# Designing a minibinder against flavin reductase

The binder covers a patch of Pseudomonadota flavin reductase formed mostly by a long loop, with a shorter loop and parts of several strands and helices alongside. This surface offers hydrophobic side chains, exposed backbone groups and scattered charges.

Target sequence: MIRPDDFREAMQRFAGPVTAITTMEDGVPRGLMATAVTSLSAEPPSLVVCINKSASAHDAILRQGFLGVSVLPDTLMAFASHFARAKGADRFEGALWCFQETGAPLLAGASVAFDCRIADTHDGYSHTIVVAVIHDILLPNDNADRCLLWHRKGFVKVSPQETEVAATSSL

Starting binder, with 67 residues: MKLTKEEMEEKVKNFEKYFEYLAKRRKERGNKDDKSDDSETMRSILKFLKKTASEEIYEKYLKLYNQ

The two are predicted to dock like this:
Amino acid sequence: MIRPDDFREAMQRFAGPVTAITTMEDGVPRGLMATAVTSLSAEPPSLVVCINKSASAHDAILRQGFLGVSVLPDTLMAFASHFARAKGADRFEGALWCFQETGAPLLAGASVAFDCRIADTHDGYSHTIVVAVIHDILLPNDNADRCLLWHRKGFVKVSPQETEVAATSSL
Amino acid sequence: MKLTKEEMEEKVKNFEKYFEYLAKRRKERGNKDDKSDDSETMRSILKFLKKTASEEIYEKYLKLYNQ
Repeated sequence: MIRPDDFREAMQRFAGPVTAITTMEDGVPRGLMATAVTSLSAEPPSLVVCINKSASAHDAILRQGFLGVSVLPDTLMAFASHFARAKGADRFEGALWCFQETGAPLLAGASVAFDCRIADTHDGYSHTIVVAVIHDILLPNDNADRCLLWHRKGFVKVSPQETEVAATSSL
Repeated sequence: MKLTKEEMEEKVKNFEKYFEYLAKRRKERGNKDDKSDDSETMRSILKFLKKTASEEIYEKYLKLYNQ
């Protein structure tokens, strides 16, 4: 028996990448900020995204069957705050968006962005678990080493530094 | 992955609508800076339309961009 406050406290201690999950419906971009994003498989290239059922973009993403996943760099902290709080198409104001095959808005200044189609969905209680197959990847050079994290109820910057590549496949 | 002709036409219609929305927003905000995010996003849409839409559609939105 887990108390709601204990659950919230526990989950705040996770550090997660700040991402924008996006789609386009009838000429209107829709999106949400999310941290529950992870790689799934290399064959086919795929992600898992958990989308809150209460998010305004949830139904649009499922109806359209395609989505963009943009990992925000720490240089866009102010934009991340705006994106999280604004509504409708105004949510997308303040950043440069580009488009690939599916038409999902991809953040041009992202650390990395993925153009995806939904392959499958599963009920995840308050969320929908989305299996997304990646059809295109944006690898911009400018922000490759930069990442904005969500930790302890706040945005946290990761300082650029030398990174030793892990040699183990245990992860 | 290749889109059908019908899927591509639907994507073009989506971008026409979004472009017009951005053009209106840019105009309401004074349209002073070609380096604005709305202007740059509109140029990104023009690149997509140049590849995927008719010359007539592309030229229509290029004219709208320059207003």

All structures and effects on binding here are computed, so they are plausible estimates rather than measurements. Each step edits the best design so far.

## Step 1: S44N

Binder S44, in helix 2, rests against target C98. What happens with the longer amide of S44N?

Prediction: The calculation favors the edit, and it is kept. N44 still touches C98, reaches target F99 and hydrogen-bonds to the backbone of target W97. Binder R25 also gains a salt bridge to target E93. Asparagine probably spans a gap to the backbone that serine cannot.

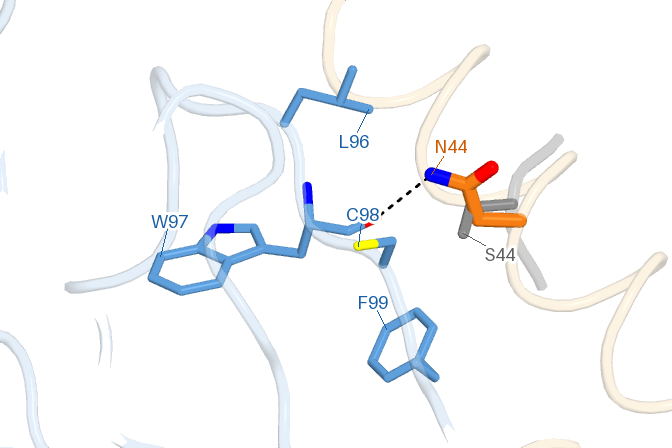
S44N beside target L96, W97, C98 and F99, with the old side chain gray, the new one orange and target residues blue. These views use one predicted model apiece and draw its polar contacts as dashes; some don't hold up in repeat predictions, and the text doesn't count them.

## Step 2: N14Y/E40I

Binder N14, in helix 1, touches target M24 and hydrogen-bonds to the backbone of D26 and G27. Binder E40, in helix 2, meets target L96. How does N14Y/E40I fare?

Prediction: It comes out far behind and is dropped. The binder has no reliable placement, so new contacts cannot be read. Tyrosine may crowd the target's short loop, but either edit could be responsible.

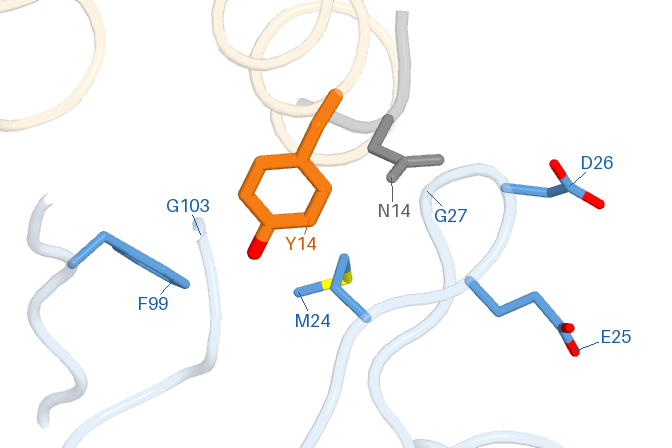
N14Y with target M24, E25, D26, G27, F99 and G103.

## Step 3: L3R

Binder L3, in the N-terminal loop, only grazes target E101 and R117. What does the positive charge of L3R do?

Prediction: The calculation is essentially indifferent, and leucine stays. R3 finds no lasting partner. Binder K11 moves its hydrogen bond from the backbone of target T102 to that of E101, leaves F66 and nears the like-charged R117. Position 3 seems to contribute little.

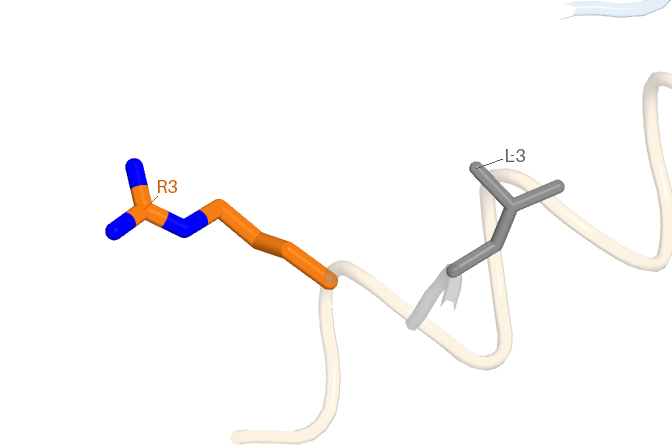
L3R, with the old binder laid onto the new pose and no target residue near enough to draw.

## Step 4: N14L/N44I

Binder N14 hydrogen-bonds to the target backbone at D26 and G27, as binder N44 does at W97. What follows when N14L/N44I makes both hydrophobic?

Prediction: The pair is strongly disfavored, and both asparagines stay. No dependable complex emerges. Neither new side chain can hydrogen-bond, and both may fit poorly against the backbone, though their effects cannot be separated.

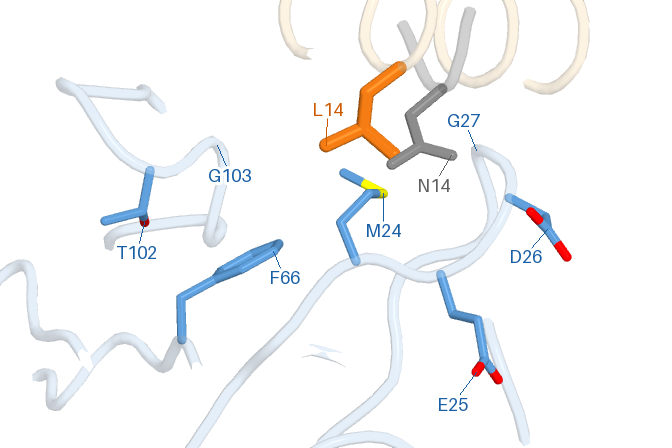
N14L amid target residues including M24, D26, G27, F66 and T102.

## Step 5: D37L/E40Q

In helix 2, binder D37 hydrogen-bonds to the backbone of target A95, and binder E40 lies against target L96. How does D37L/E40Q, which removes both charges, compare?

Prediction: This variant is predicted to bind more tightly, and both edits carry forward. L37 gives up the hydrogen bond and covers target G94 and A95, while Q40 remains on L96. Neutral side chains may be easier to bury against this nonpolar stretch, although neither edit is tested alone.

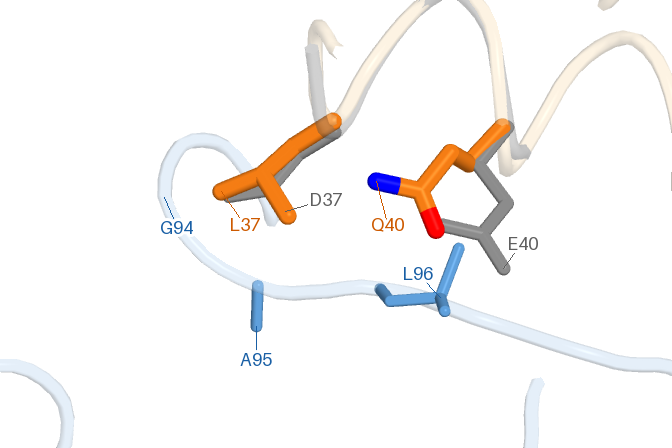
D37L/E40Q next to target G94, A95 and L96.

## Step 6: F15L/T52H

Binder F15, in helix 1, contacts target M24, F99 and G103. Binder T52, in helix 2, has no consistent partner. What is the effect of F15L/T52H?

Prediction: The pair comes out ahead and joins the best design so far. L15 touches only F99, and H52 hydrogen-bonds to the backbone of target Q100. The binder's N-terminal loop gains contacts with target F66, T102 and H135, while binder K11 and Y21 lose hydrogen bonds. The benefit could come from histidine's reach, from resettling around the smaller leucine, or both.

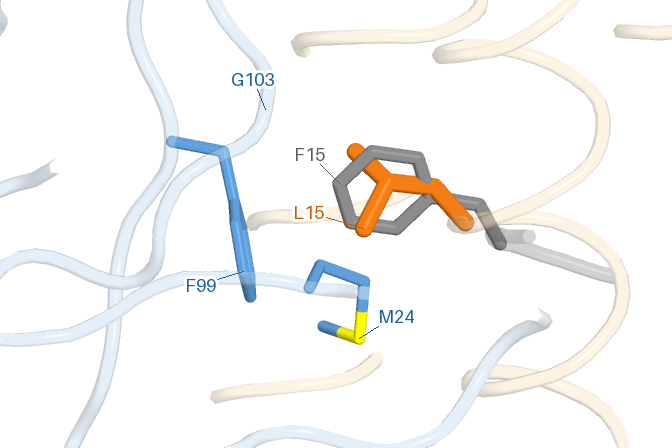
F15L with target M24, F99 and G103.

## Step 7: M8R/N44Y

Binder M8, in helix 1, brushes target E101. Binder N44 bonds to the backbone of target W97 and lies against C98 and F99. Where does M8R/N44Y land?

Prediction: It falls far behind, with no trustworthy binding position, and is discarded. Tyrosine is probably too large to reproduce asparagine's fit against the loop, though a cost from R8 cannot be excluded.

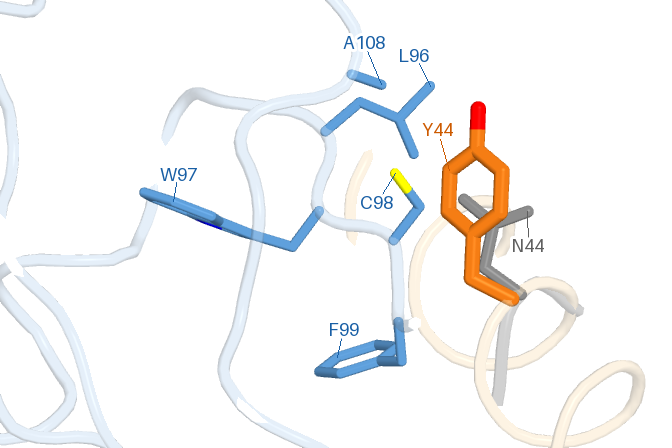
N44Y laid onto the earlier design's pose, with target L96, W97, C98, F99 and A108.

## Step 8: N14G/T41I

Binder N14 now hydrogen-bonds to the target backbone at M24, D26 and G27. Binder T41, in helix 2, bonds to the backbone of target W97 and touches F99. What does N14G/T41I do?

Prediction: Predicted binding is about unchanged, and neither edit is adopted. G14 just skims G27, which binder Y18 now touches, and I41 rests on target L96 and F99. The lost hydrogen bonds appear dispensable or offset by new packing. Any harm from position 14 in steps 2 and 4 therefore more likely reflects bulk.

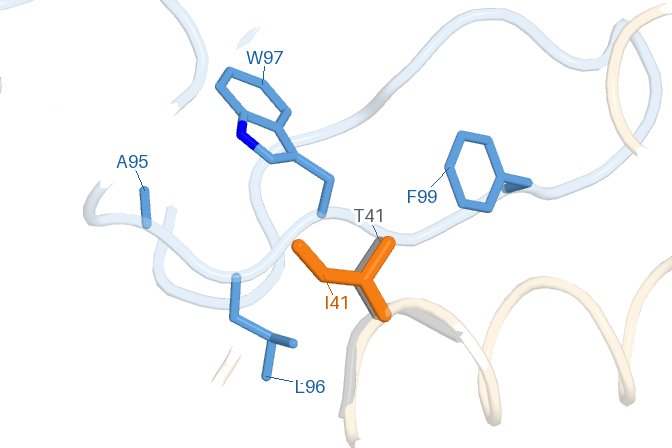
T41I beside target A95, L96, W97 and F99.

## Step 9: K11N/Y21F

In helix 1, binder K11 hydrogen-bonds to target Q64 and touches F66 and T102, while binder Y21 meets target A89. How does the calculation treat K11N/Y21F?

Prediction: The result is roughly a tie, so the edits are left out. N11 bonds to the backbone of target E101 and T102, perhaps making up for lysine's contacts. F21 still meets A89, suggesting that the hydroxyl matters little here.

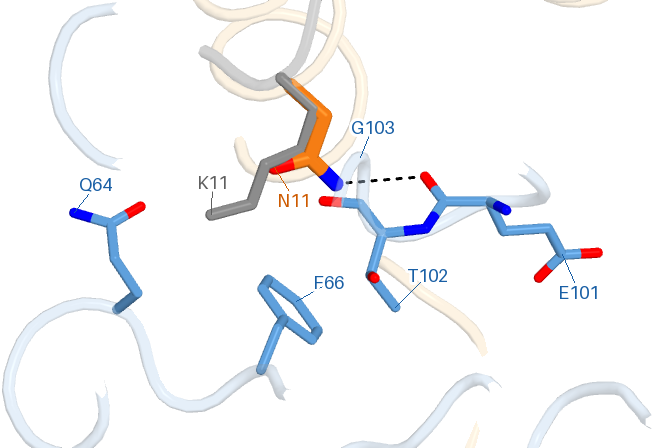
K11N with target Q64, F66, E101, T102 and G103.

## Step 10: F48I

Binder F48, in helix 2, lies across target F99, Q100 and G103. What happens when F48I trades the ring for a branched chain?

Prediction: The variant is predicted to bind more weakly, so phenylalanine stays. I48 holds F99 and Q100 but loses G103. Binder K51 loses its salt bridge to target E101, and binder H52 its bond to Q100. A broad, flat ring probably covers this loop better than isoleucine does.

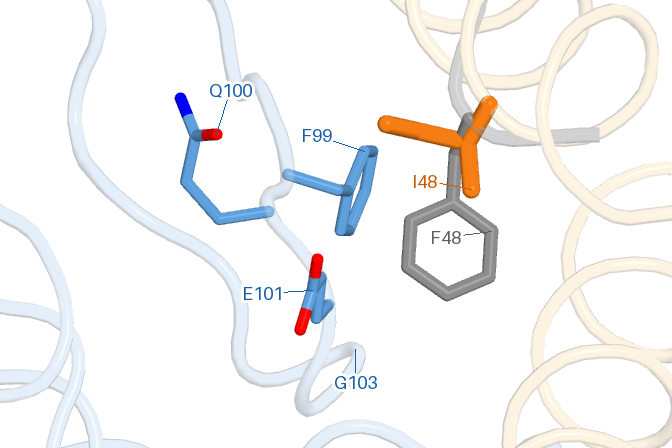
F48I against target F99, Q100, E101 and G103.

## Step 11: L15E/F48V

Binder L15 and F48 meet target F99 from different helices, with F48 also touching target Q100 and G103. What comes of L15E/F48V?

Prediction: The calculation strongly disfavors it and cannot place the binder with confidence. Neither edit is kept. Glutamate would bring charge into a hydrophobic cluster while valine would shrink that cluster, and either could explain the loss.

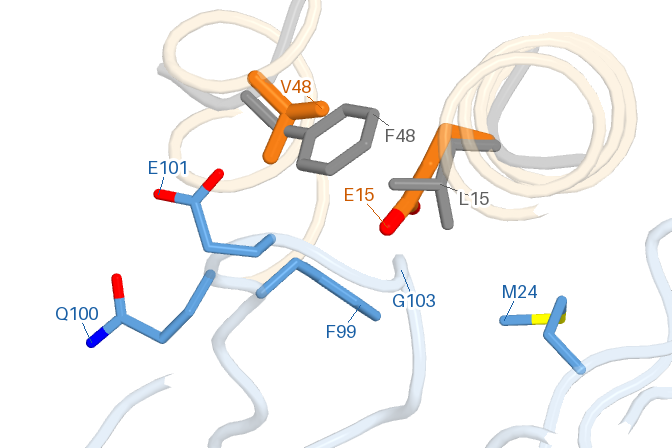
L15E/F48V laid onto the earlier design's pose, with target M24, F99, Q100, E101 and G103.

## Step 12: F48K

Binder F48 contacts target F99, Q100 and G103, close to the acidic E101. How does the positively charged F48K fare?

Prediction: It comes out far behind and is set aside, with no convincing bound arrangement. Because this edit stands alone, it shows how sensitive position 48 is. Any attraction to E101 apparently cannot repay losing the ring and placing a charge beside F99.

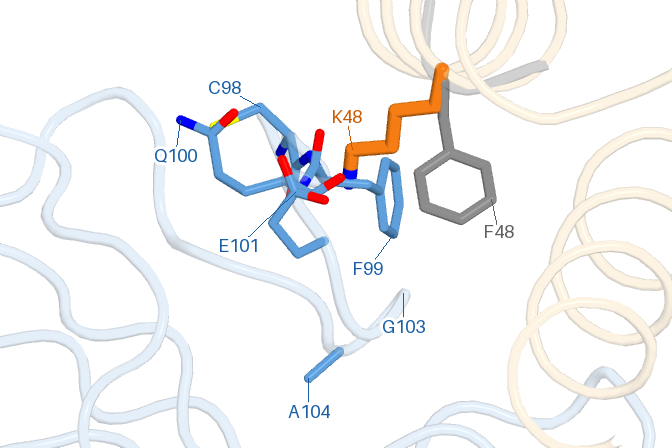
F48K laid onto the earlier design's pose, with target C98, F99, Q100, E101, G103 and A104.

## Step 13: M1W/F48Y

Binder M1, at the N-terminus, touches target R117 and H135, bonding to the latter through backbone. Binder F48 covers target F99, Q100 and G103. What does M1W/F48Y change?

Prediction: The designs come out about level, and the edits are not retained. W1 adds target F66 but lacks the bond to H135. Y48 keeps F99 and Q100 and bonds to the backbone of target E101. Binder K51 and H52 lose the same polar links as in step 10, which hints that the missing ring causes that earlier setback.

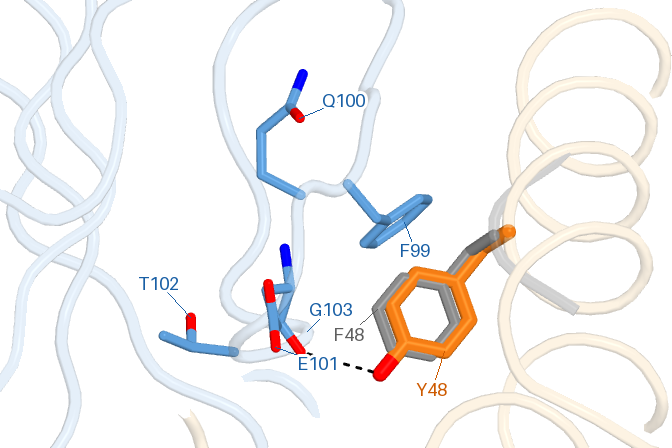
F48Y beside target F99, Q100, E101, T102 and G103.

## Step 14: L3F

In the binder's N-terminal loop, L3 now leans on target F66 and T102. Does the larger side chain of L3F make a difference?

Prediction: Modelled binding hardly moves, and leucine remains. F3 touches target E101, T102 and R117, while binder E7 leaves target F66 and binder K11 loses its bond to target Q64. This edge of the interface seems to exchange contacts at little cost.

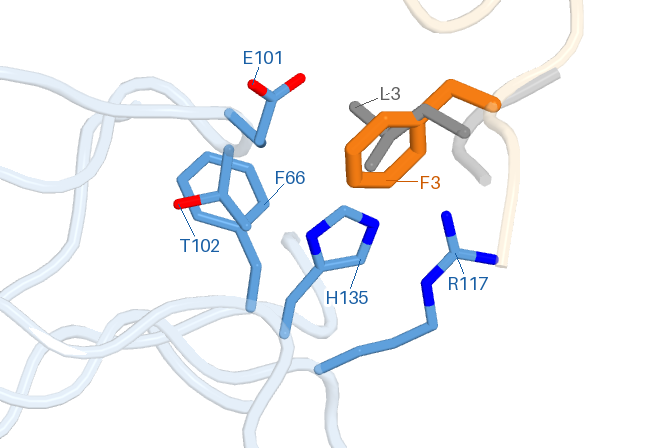
L3F with target F66, E101, T102, R117 and H135.

## Step 15: E10Q/N14G

In helix 1, binder E10 only just reaches target Q64, and binder N14 bonds to the target backbone at M24, D26 and G27. How does E10Q/N14G compare?

Prediction: It is neither clearly favored nor disfavored, and is not carried forward. Q10 makes no persistent contact, G14 grazes G27, and binder Y18 again picks up G27. Glycine is now tolerated alongside two different edits, so asparagine's bonds here are probably optional.

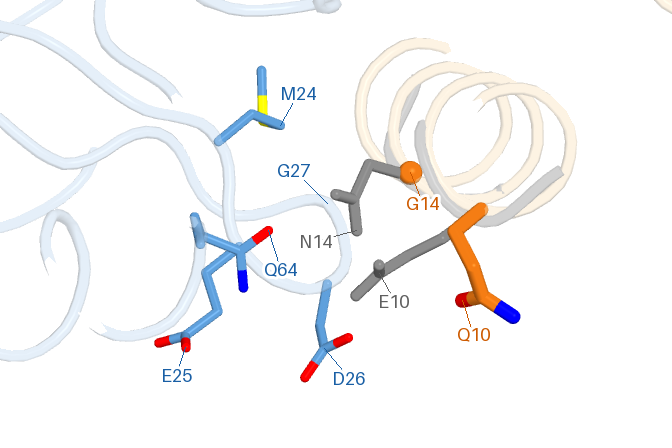
E10Q/N14G with target M24, E25, D26, G27 and Q64.

## Step 16: L37M/N44V

Binder L37 covers target G94, A95 and L96. Binder N44 touches target C98 and F99 and bonds to the W97 backbone. What is the outcome of L37M/N44V?

Prediction: The variant is predicted to bind much more weakly and is dropped. M37 keeps A95 and L96 but loses G94. V44 keeps C98 and F99 without the hydrogen bond, and binder K51 loses its salt bridge to target E101. The missing W97 bond is a likely cause, consistent with step 1, though M37 may contribute.

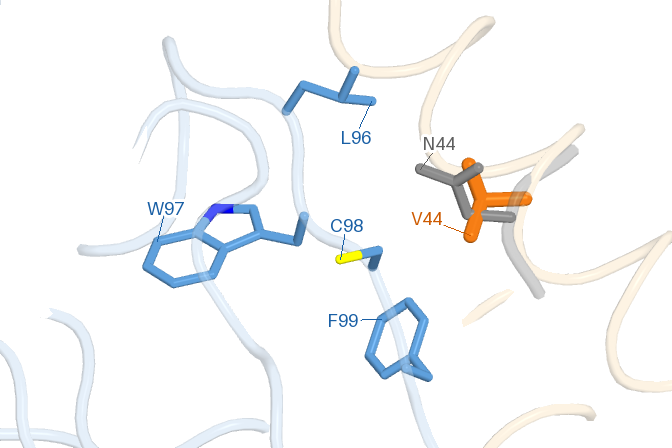
N44V beside target L96, W97, C98 and F99.

## What this target wants from a binder

The best design overall comes from step 6 and carries F15L/D37L/E40Q/S44N/T52H. It comes out far ahead of the start in the prediction, with a confidently modelled interface.

Final sequence: MKLTKEEMEEKVKNLEKYFEYLAKRRKERGNKDDKSLDSQTMRNILKFLKKHASEEIYEKYLKLYNQ

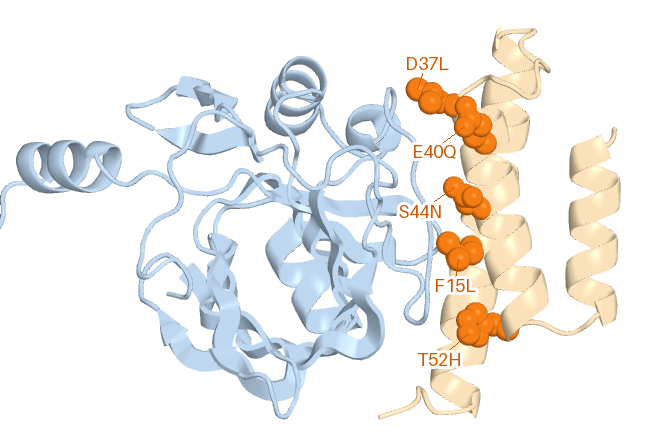
The whole final complex, with the target pale blue, the binder pale orange and side chains that differ from the start as orange spheres.

The predictions favor a binder that surrounds target F99, here with binder L15, Y18, T41, N44, I45 and F48, and hydrogen-bonds to the nearby backbone. The clearest preferences are asparagine at binder position 44, reaching target W97, and an aromatic ring at 48. Paired edits also support leucine at 37 with glutamine at 40, over target G94 to L96, and leucine at 15 with histidine at 52, which reaches target Q100.

Binder positions 1, 3, 10, 11, 21 and 41 tolerate the replacements tried, and 14 accepts glycine. The calculation disfavors aliphatic or charged replacements at 48. With less certainty, because these edits come in pairs, it also argues against hydrophobic or bulky residues at 44 and 14, and against a charge at 15.